# Minibinder design against a tRNA modification enzyme domain

The target was the tRNA uridine 5-carboxymethylaminomethyl modification enzyme C-terminal subdomain domain-containing protein from Candidatus Acetothermia bacterium.

Target sequence: MRSEAEIEAKYAGYLAQQERAIKRLRRLEELAIPKDIDYTMFSSLSVEGRELLSRVRPRSFGQATRIPGVSQADLSMFAIYLRR

Starting minibinder: DDADIVFFVKISVALAYKESGEGNPKKKKAYKEIMALATELESVIEHADEMDPEDSKKKQKKLWSKLEKAVKIFIKN

Structure prediction before any mutation:
């Protein structure tokens, strides 16, 4: 049976990993989206995802993640596109 | 930051797979390939300073291309 100290050390490591993950996601949320971006060039997104992004025209990636109807799969591809 | 994007891809695809991928063998196969490619890409990015810069750049480009293709398959199925 693990001691209290071992359990606390394990949870501290888990919390540190979560903090790093949150920090990385916050950096990505601040990623700016160009005002003149042409969503018709993003053929790999779903039709619905492209239409929603074109309609809302979010200014940051974080705003894009909060659009109702834009799937996580679409967001993953959108992030890859913005890398370029 | 390329590493941040790879990390997001892993999380977002995992969430999408859990939400709609169960019982879909094509999505399951694409999901597994995405996770493997993303993990390898994270490692190559993390250790880029330990190898020839041109070799690292070429390897990262190849992995990004494969990852993009796998995510496309996941989305389409």
């Amino acid at each position: 049976m693990r001691s209290e100290a071992e359990i606390e050390a394990k949870y501290a490591g888990y919390l540190a990993q979560q903090e790093r993950a949150i920090k990385r996601l916050r950096r990505l949320e601040e990623l700016a989206i160009p005002k003149d971006i042409d969503y018709t060039m993003f053929s790999s997104l779903s039709v619905e995802g492209r239409e929603l992004l074109s309609r809302v025209r979010p200014r940051s990636f974080g705003q894009a993640t909060r659009i109702p109807g834009v799937s996580q799969a679409d967001l993953s591809m959108f992030a890859i596109y913005l890398r370029r | 930051d390329d590493a941040d994007i790879v990390f997001f891809v892993k999380i977002s695809v995992a969430l999408a797979y859990k939400e709609s991928g169960e019982g879909n063998p094509k999505k399951k196969k694409a999901y597994k390939e995405i996770m493997a490619l993303a993990t390898e890409l994270e490692s190559v990015i993390e250790h880029a300073d330990e190898m020839d810069p041109e070799d690292s750049k070429k390897k990262q480009k190849k992995l990004w291309s494969k990852l993009e293709k796998a995510v496309k398959i996941f989305i389409k199925n």

All structures and binding effects described here were computed, not measured.

## Binder helix 1 and its neighbors on helix 3

Round 1 combined V9G and A16L in the binder's first helix. V9 had rested against target S76 and I80, while A16 only grazed target Q72 and A73. The calculation strongly disfavored the pair, and the starting design remained the baseline. The variant could not be placed reliably on the target. Glycine may have removed useful packing, or leucine may have crowded the surface.

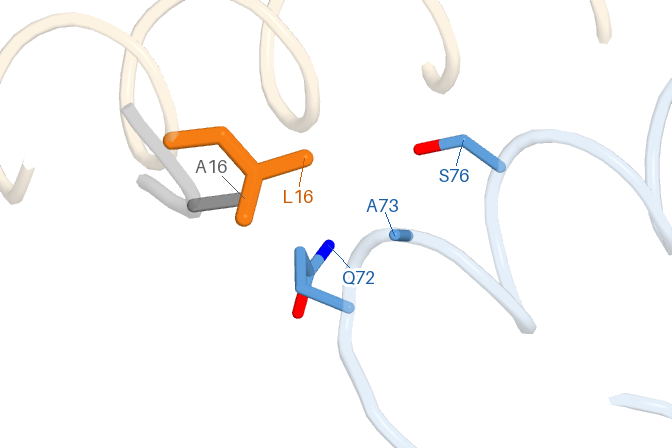
Binder change A16L beside target Q72, A73 and S76, with the old side chain gray, the new one orange and target residues blue. Here and below, any dashes link polar atoms that lie close in one sampled model; the text counts only contacts that most of the models share.

Round 2 made the change A3G, where the binder had a backbone hydrogen bond with target R24. Predicted affinity increased, and G3 entered the baseline. The same bond persisted, so the contacts did not explain the gain.

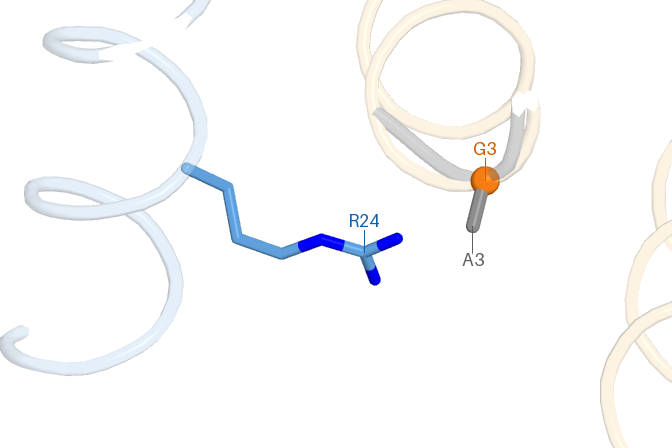
Binder change A3G beside target R24.

Round 3 paired S12T with L15H, replacing two binder residues that lay against target Q72. Predicted affinity decreased, and neither was kept. T12 held its contact and added a hydrogen bond to target S76, but H15 scarcely reached Q72, and binder F74 lost target A73. The lost packing may have outweighed the new bond.

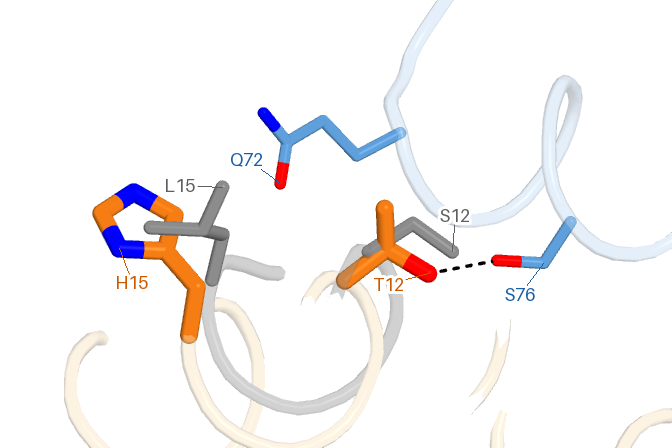
Binder changes S12T and L15H near target Q72 and S76.

Round 4 tried I5V and F74H. Binder I5 had contacted target A79 and R83, and F74, on helix 3, had covered target A73. The pair was predicted to be damaging and was dropped. V5 kept A79 and traded R83 for target I80, while H74 only brushed A73. Either smaller, less hydrophobic side chain could have buried less surface.

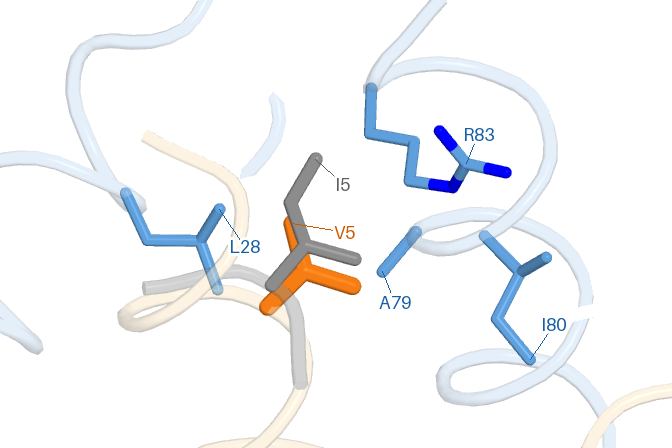
Binder change I5V among target L28, A79, I80 and R83.

Round 5 replaced two binder aromatics through F7A and W64M. F7 had spanned target A21, R24 and L25, and W64 had leaned on target I80 and R83. Predicted affinity decreased sharply, leaving the baseline as it was. A7 retained only R24, and M64 only R83. Shedding nonpolar contacts on both helices was the likely cost, though neither change was isolated.

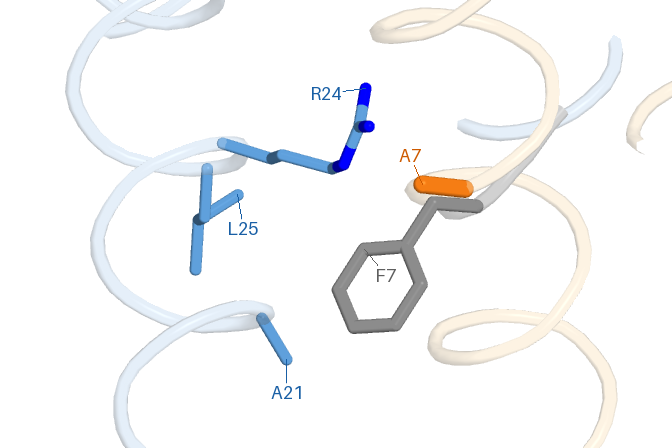
Binder change F7A facing target A21, R24 and L25.

Round 6 introduced S12A and L15K, where both old residues touched target Q72. The calculation favored the pair, and both joined the baseline. A12 and K15 still met Q72, and binder F8 lost target A79, so the contacts offered no clear reason. Alanine may have steadied the helix, or lysine may have suited a partly exposed position.

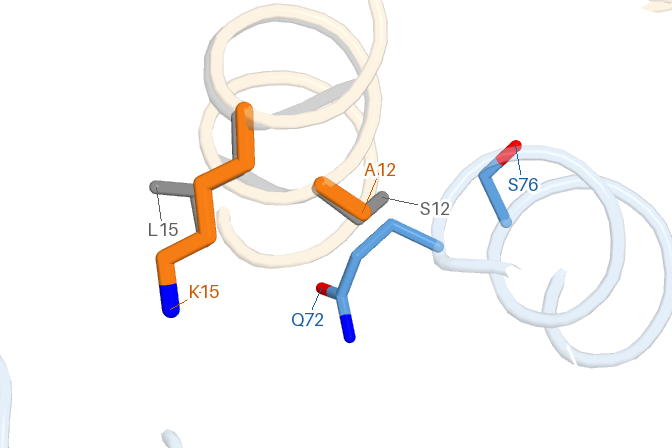
Binder changes S12A and L15K near target Q72 and S76.

## The surface around target A73, S76 and I80

Round 7 combined F8Y and A16W. Binder F8 had nestled among target L28, F61, L75 and S76, and A16 by now rested on target A73. The pair was predicted to be very damaging and was discarded. Y8 lost S76, while W16 reached both Q72 and A73 on the target. A hydroxyl in a largely nonpolar pocket and the bulk of tryptophan were both plausible causes.

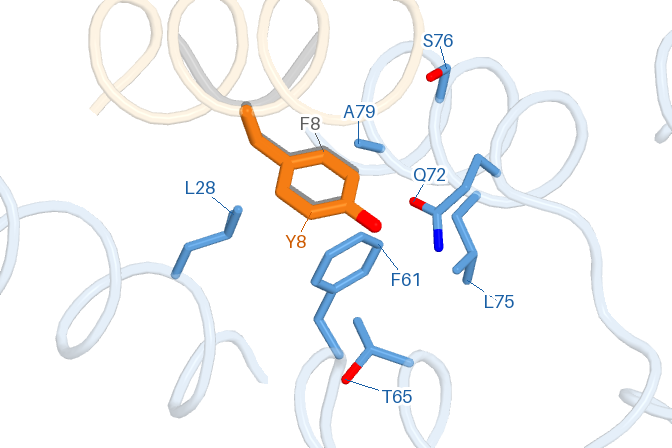
Binder change F8Y among target residues including L28, F61, L75 and S76.

Round 8 tested V9M alone, at the binder valine that met target S76 and I80. Predicted affinity decreased greatly, so valine stayed. M9 kept only I80, binder F8 lost S76, and binder W64 lost I80. The longer side chain probably did not fit this space and pushed its neighbors off the target.

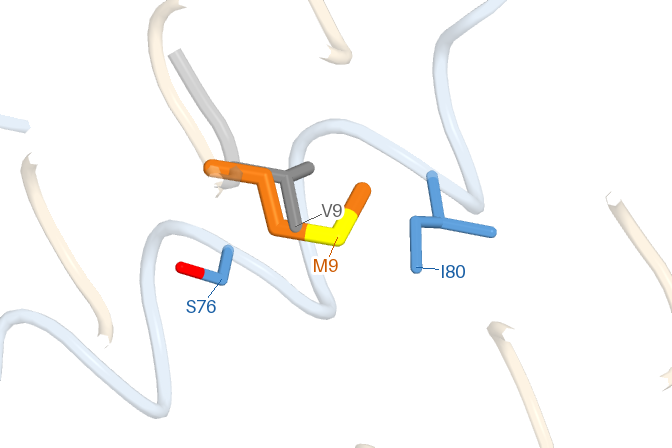
Binder change V9M against target S76 and I80.

Round 9 tested A16L alone, where the binder's alanine touched target A73. The calculation disfavored it, and A16 remained. Leucine added target Q72, but binder F8 and V9 both lost target S76, and binder D2 lost its salt bridge to target R83. Extra bulk here seemed to shift the whole helix, which may also have contributed in rounds 1 and 7.

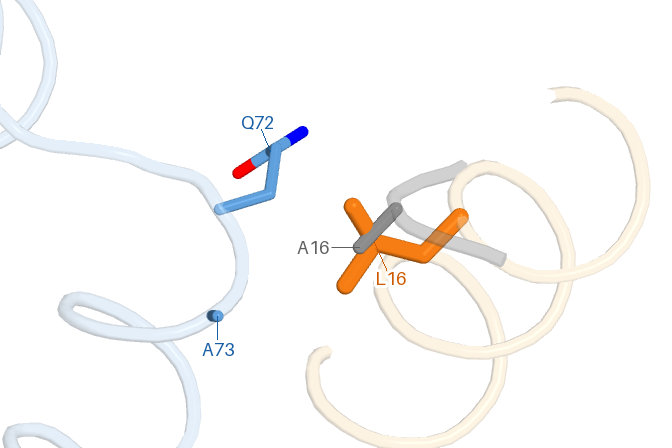
Binder change A16L beside target Q72 and A73.

## The polar edges of the interface

Round 10 paired K15Q with E68D. Binder K15 had contacted target Q72, and E68 had lain across target M77 and I80 while forming a salt bridge with target R84. Predicted affinity decreased, and the baseline stood. Q15 still met Q72, but the shorter D68 hardly reached its former partners, and binder F74 lost target A73. Aspartate's poor helix propensity or the removal of lysine's charge could have mattered as much as the lost contacts.

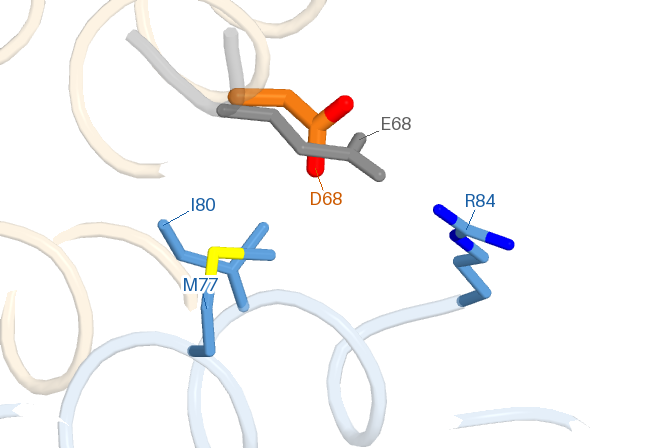
Binder change E68D near target M77, I80 and R84.

Round 11 made the changes D2M and L67V. Binder D2 had formed a salt bridge with target R83, whereas L67 only skimmed target I80. The pair was disfavored by the calculation and set aside. M2 made little contact with R83, V67 remained marginal, and binder F74 lost target A73. Losing the charge pair was a likely cause, although valine could also have weakened helix 3.

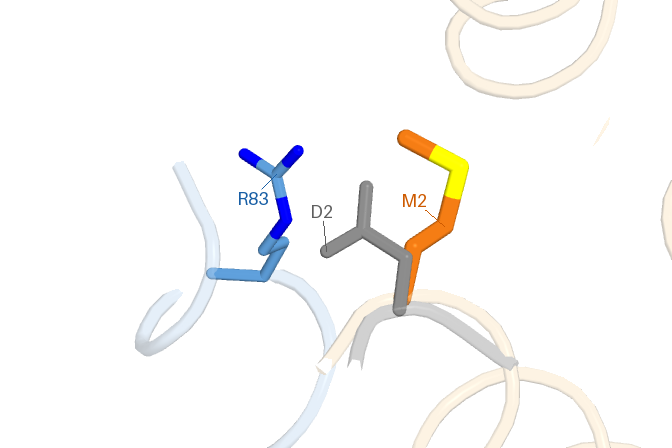
Binder change D2M beside target R83.

Round 12 combined F7S and A12E. Binder F7 had covered target A21, R24 and L25, and A12 had touched target Q72. The changes were predicted to be damaging and were not kept. S7 only grazed R24, and although E12 held Q72, binder K15 lost it. Serine was probably too small and polar for its patch, and glutamate may have disturbed K15.

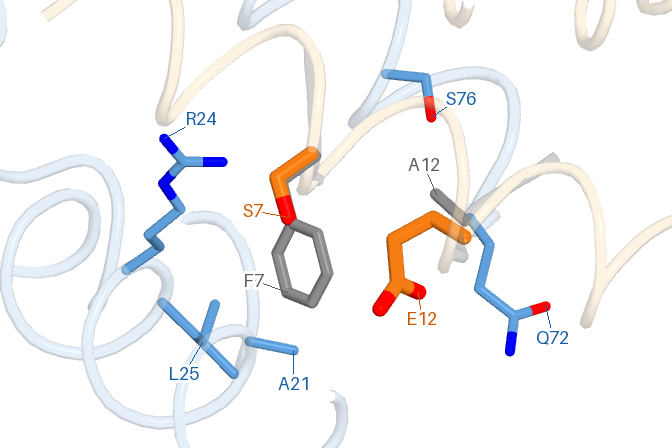
Binder changes F7S and A12E with target A21, R24, L25, Q72 and S76.

## The pocket at target L28 and F61

Round 13 tried F8R with E68D. Binder F8 had occupied the pocket formed by target L28, F61, L75 and S76, and E68 had engaged target M77, I80 and R84. The calculation strongly disfavored the variant, which was dropped. No dependable bound arrangement emerged. A charged arginine would be costly to bury among those nonpolar residues, making it the likelier cause.

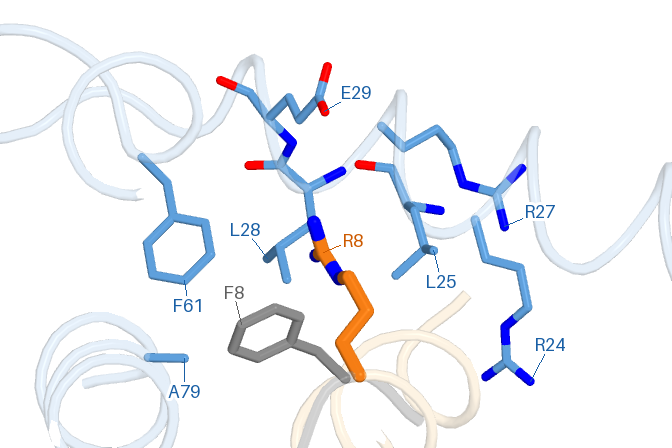
Binder change F8R, laid onto the earlier design's pose, near target residues including L25, L28, F61 and A79.

Round 14 paired F8M with E68D, again replacing the pocket phenylalanine and the glutamate beside target M77, I80 and R84. Predicted affinity decreased steeply, and the baseline held. M8 kept target L28 and F61 but lost L75 and S76, while D68 kept only the R84 salt bridge. Binder V9 and W64 also lost contacts. Hydrophobicity alone seemed unable to replace the ring's shape, though E68D may have shared the blame.

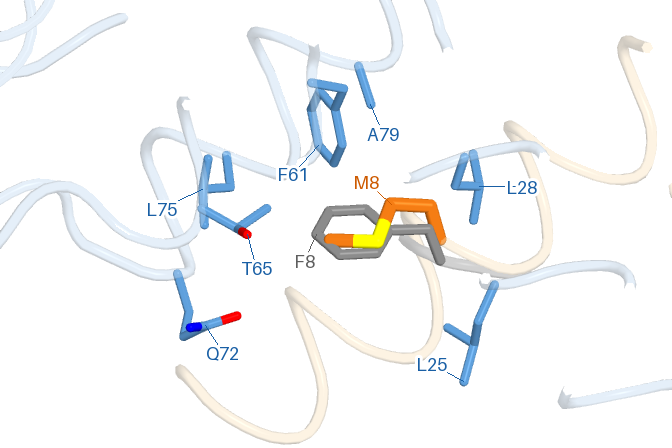
Binder change F8M among target residues including L25, L28, F61 and L75.

## The target helix bearing R24 and R27

Round 15 made the single change D4E. Binder D4 had rested against target R24 and formed salt bridges with both R24 and R27. The change was predicted to be damaging, so aspartate stayed. E4 lay against both arginines but bridged only R27, and binder G3 lost its backbone hydrogen bond with R24. The extra methylene probably carried the carboxylate past the spot where it could serve both.

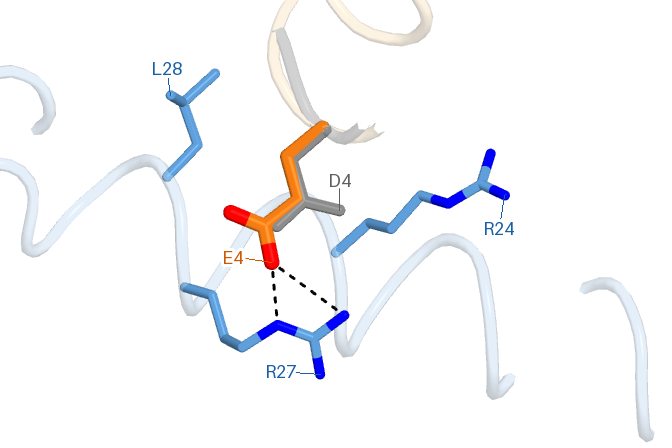
Binder change D4E near target R24, R27 and L28.

Round 16 combined F7V and E68G. Binder F7 had contacted target A21, R24 and L25, and E68 had reached target M77, I80 and R84. The pair was predicted to be advantageous and became the baseline. V7 kept A21 and R24, G68 made almost no contact, and the G3 hydrogen bond disappeared. Meanwhile, binder D4 settled against target R27, binder I5 gained target I80, and binder K76 hydrogen-bonded to the backbone of target S43. Smaller side chains may have let both helices reseat, but neither change could be credited alone.

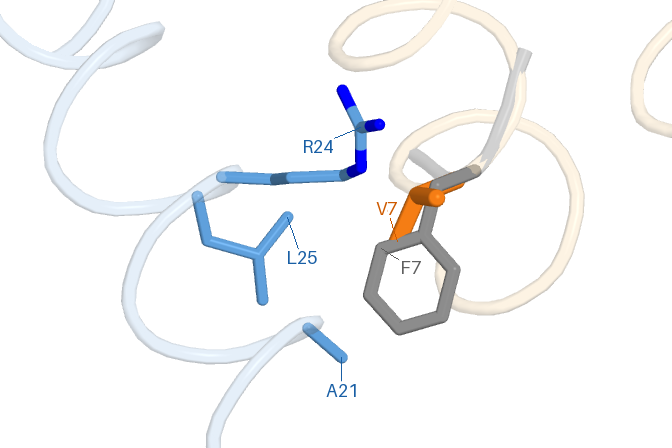
Binder change F7V facing target A21, R24 and L25.

## The whole interface

The round 16 design was the best overall. It carried A3G, F7V, S12A, L15K and E68G, and its predicted affinity was far higher than that of the start, with a confidently modelled interface.

Final minibinder: DDGDIVVFVKIAVAKAYKESGEGNPKKKKAYKEIMALATELESVIEHADEMDPEDSKKKQKKLWSKLGKAVKIFIKN

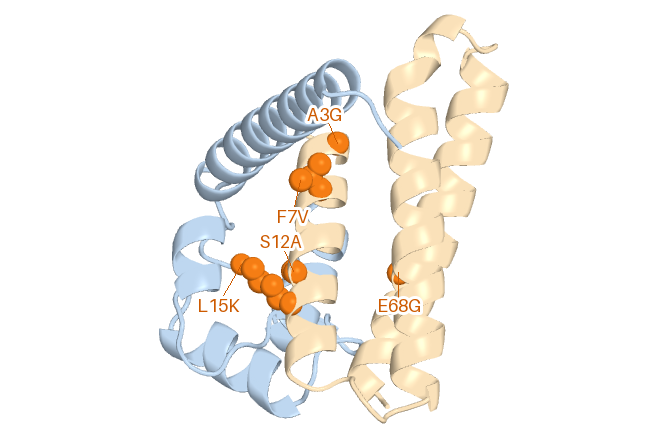
The final complex, with the target pale blue, the binder pale orange and side chains that differ from the start as orange spheres.

The predictions favored a closely fitted nonpolar center: binder F8 in the pocket of target L25, L28, F61, L75 and S76, and a compact V9 against target S76 and I80. Every variant that altered either was strongly disfavored, although only V9M was tested alone. Around that center, they favored keeping hydrophobic binder I5 and W64 on target I80 and R83, and binder V71, F74 and I75 over the target's A73 and M77 patch.

At the edges, the calculation preferred a short acid at binder position 4 for target R24 and R27, and probably an acid at position 2 for target R83. Paired changes suggested a nonpolar but not necessarily aromatic residue at binder position 7, alanine at 12 and lysine at 15, and indicated that the salt bridge from 68 was dispensable. The predictions argued against polar or flexible replacements at binder position 8, longer side chains at 4 and 9, and added bulk at 16.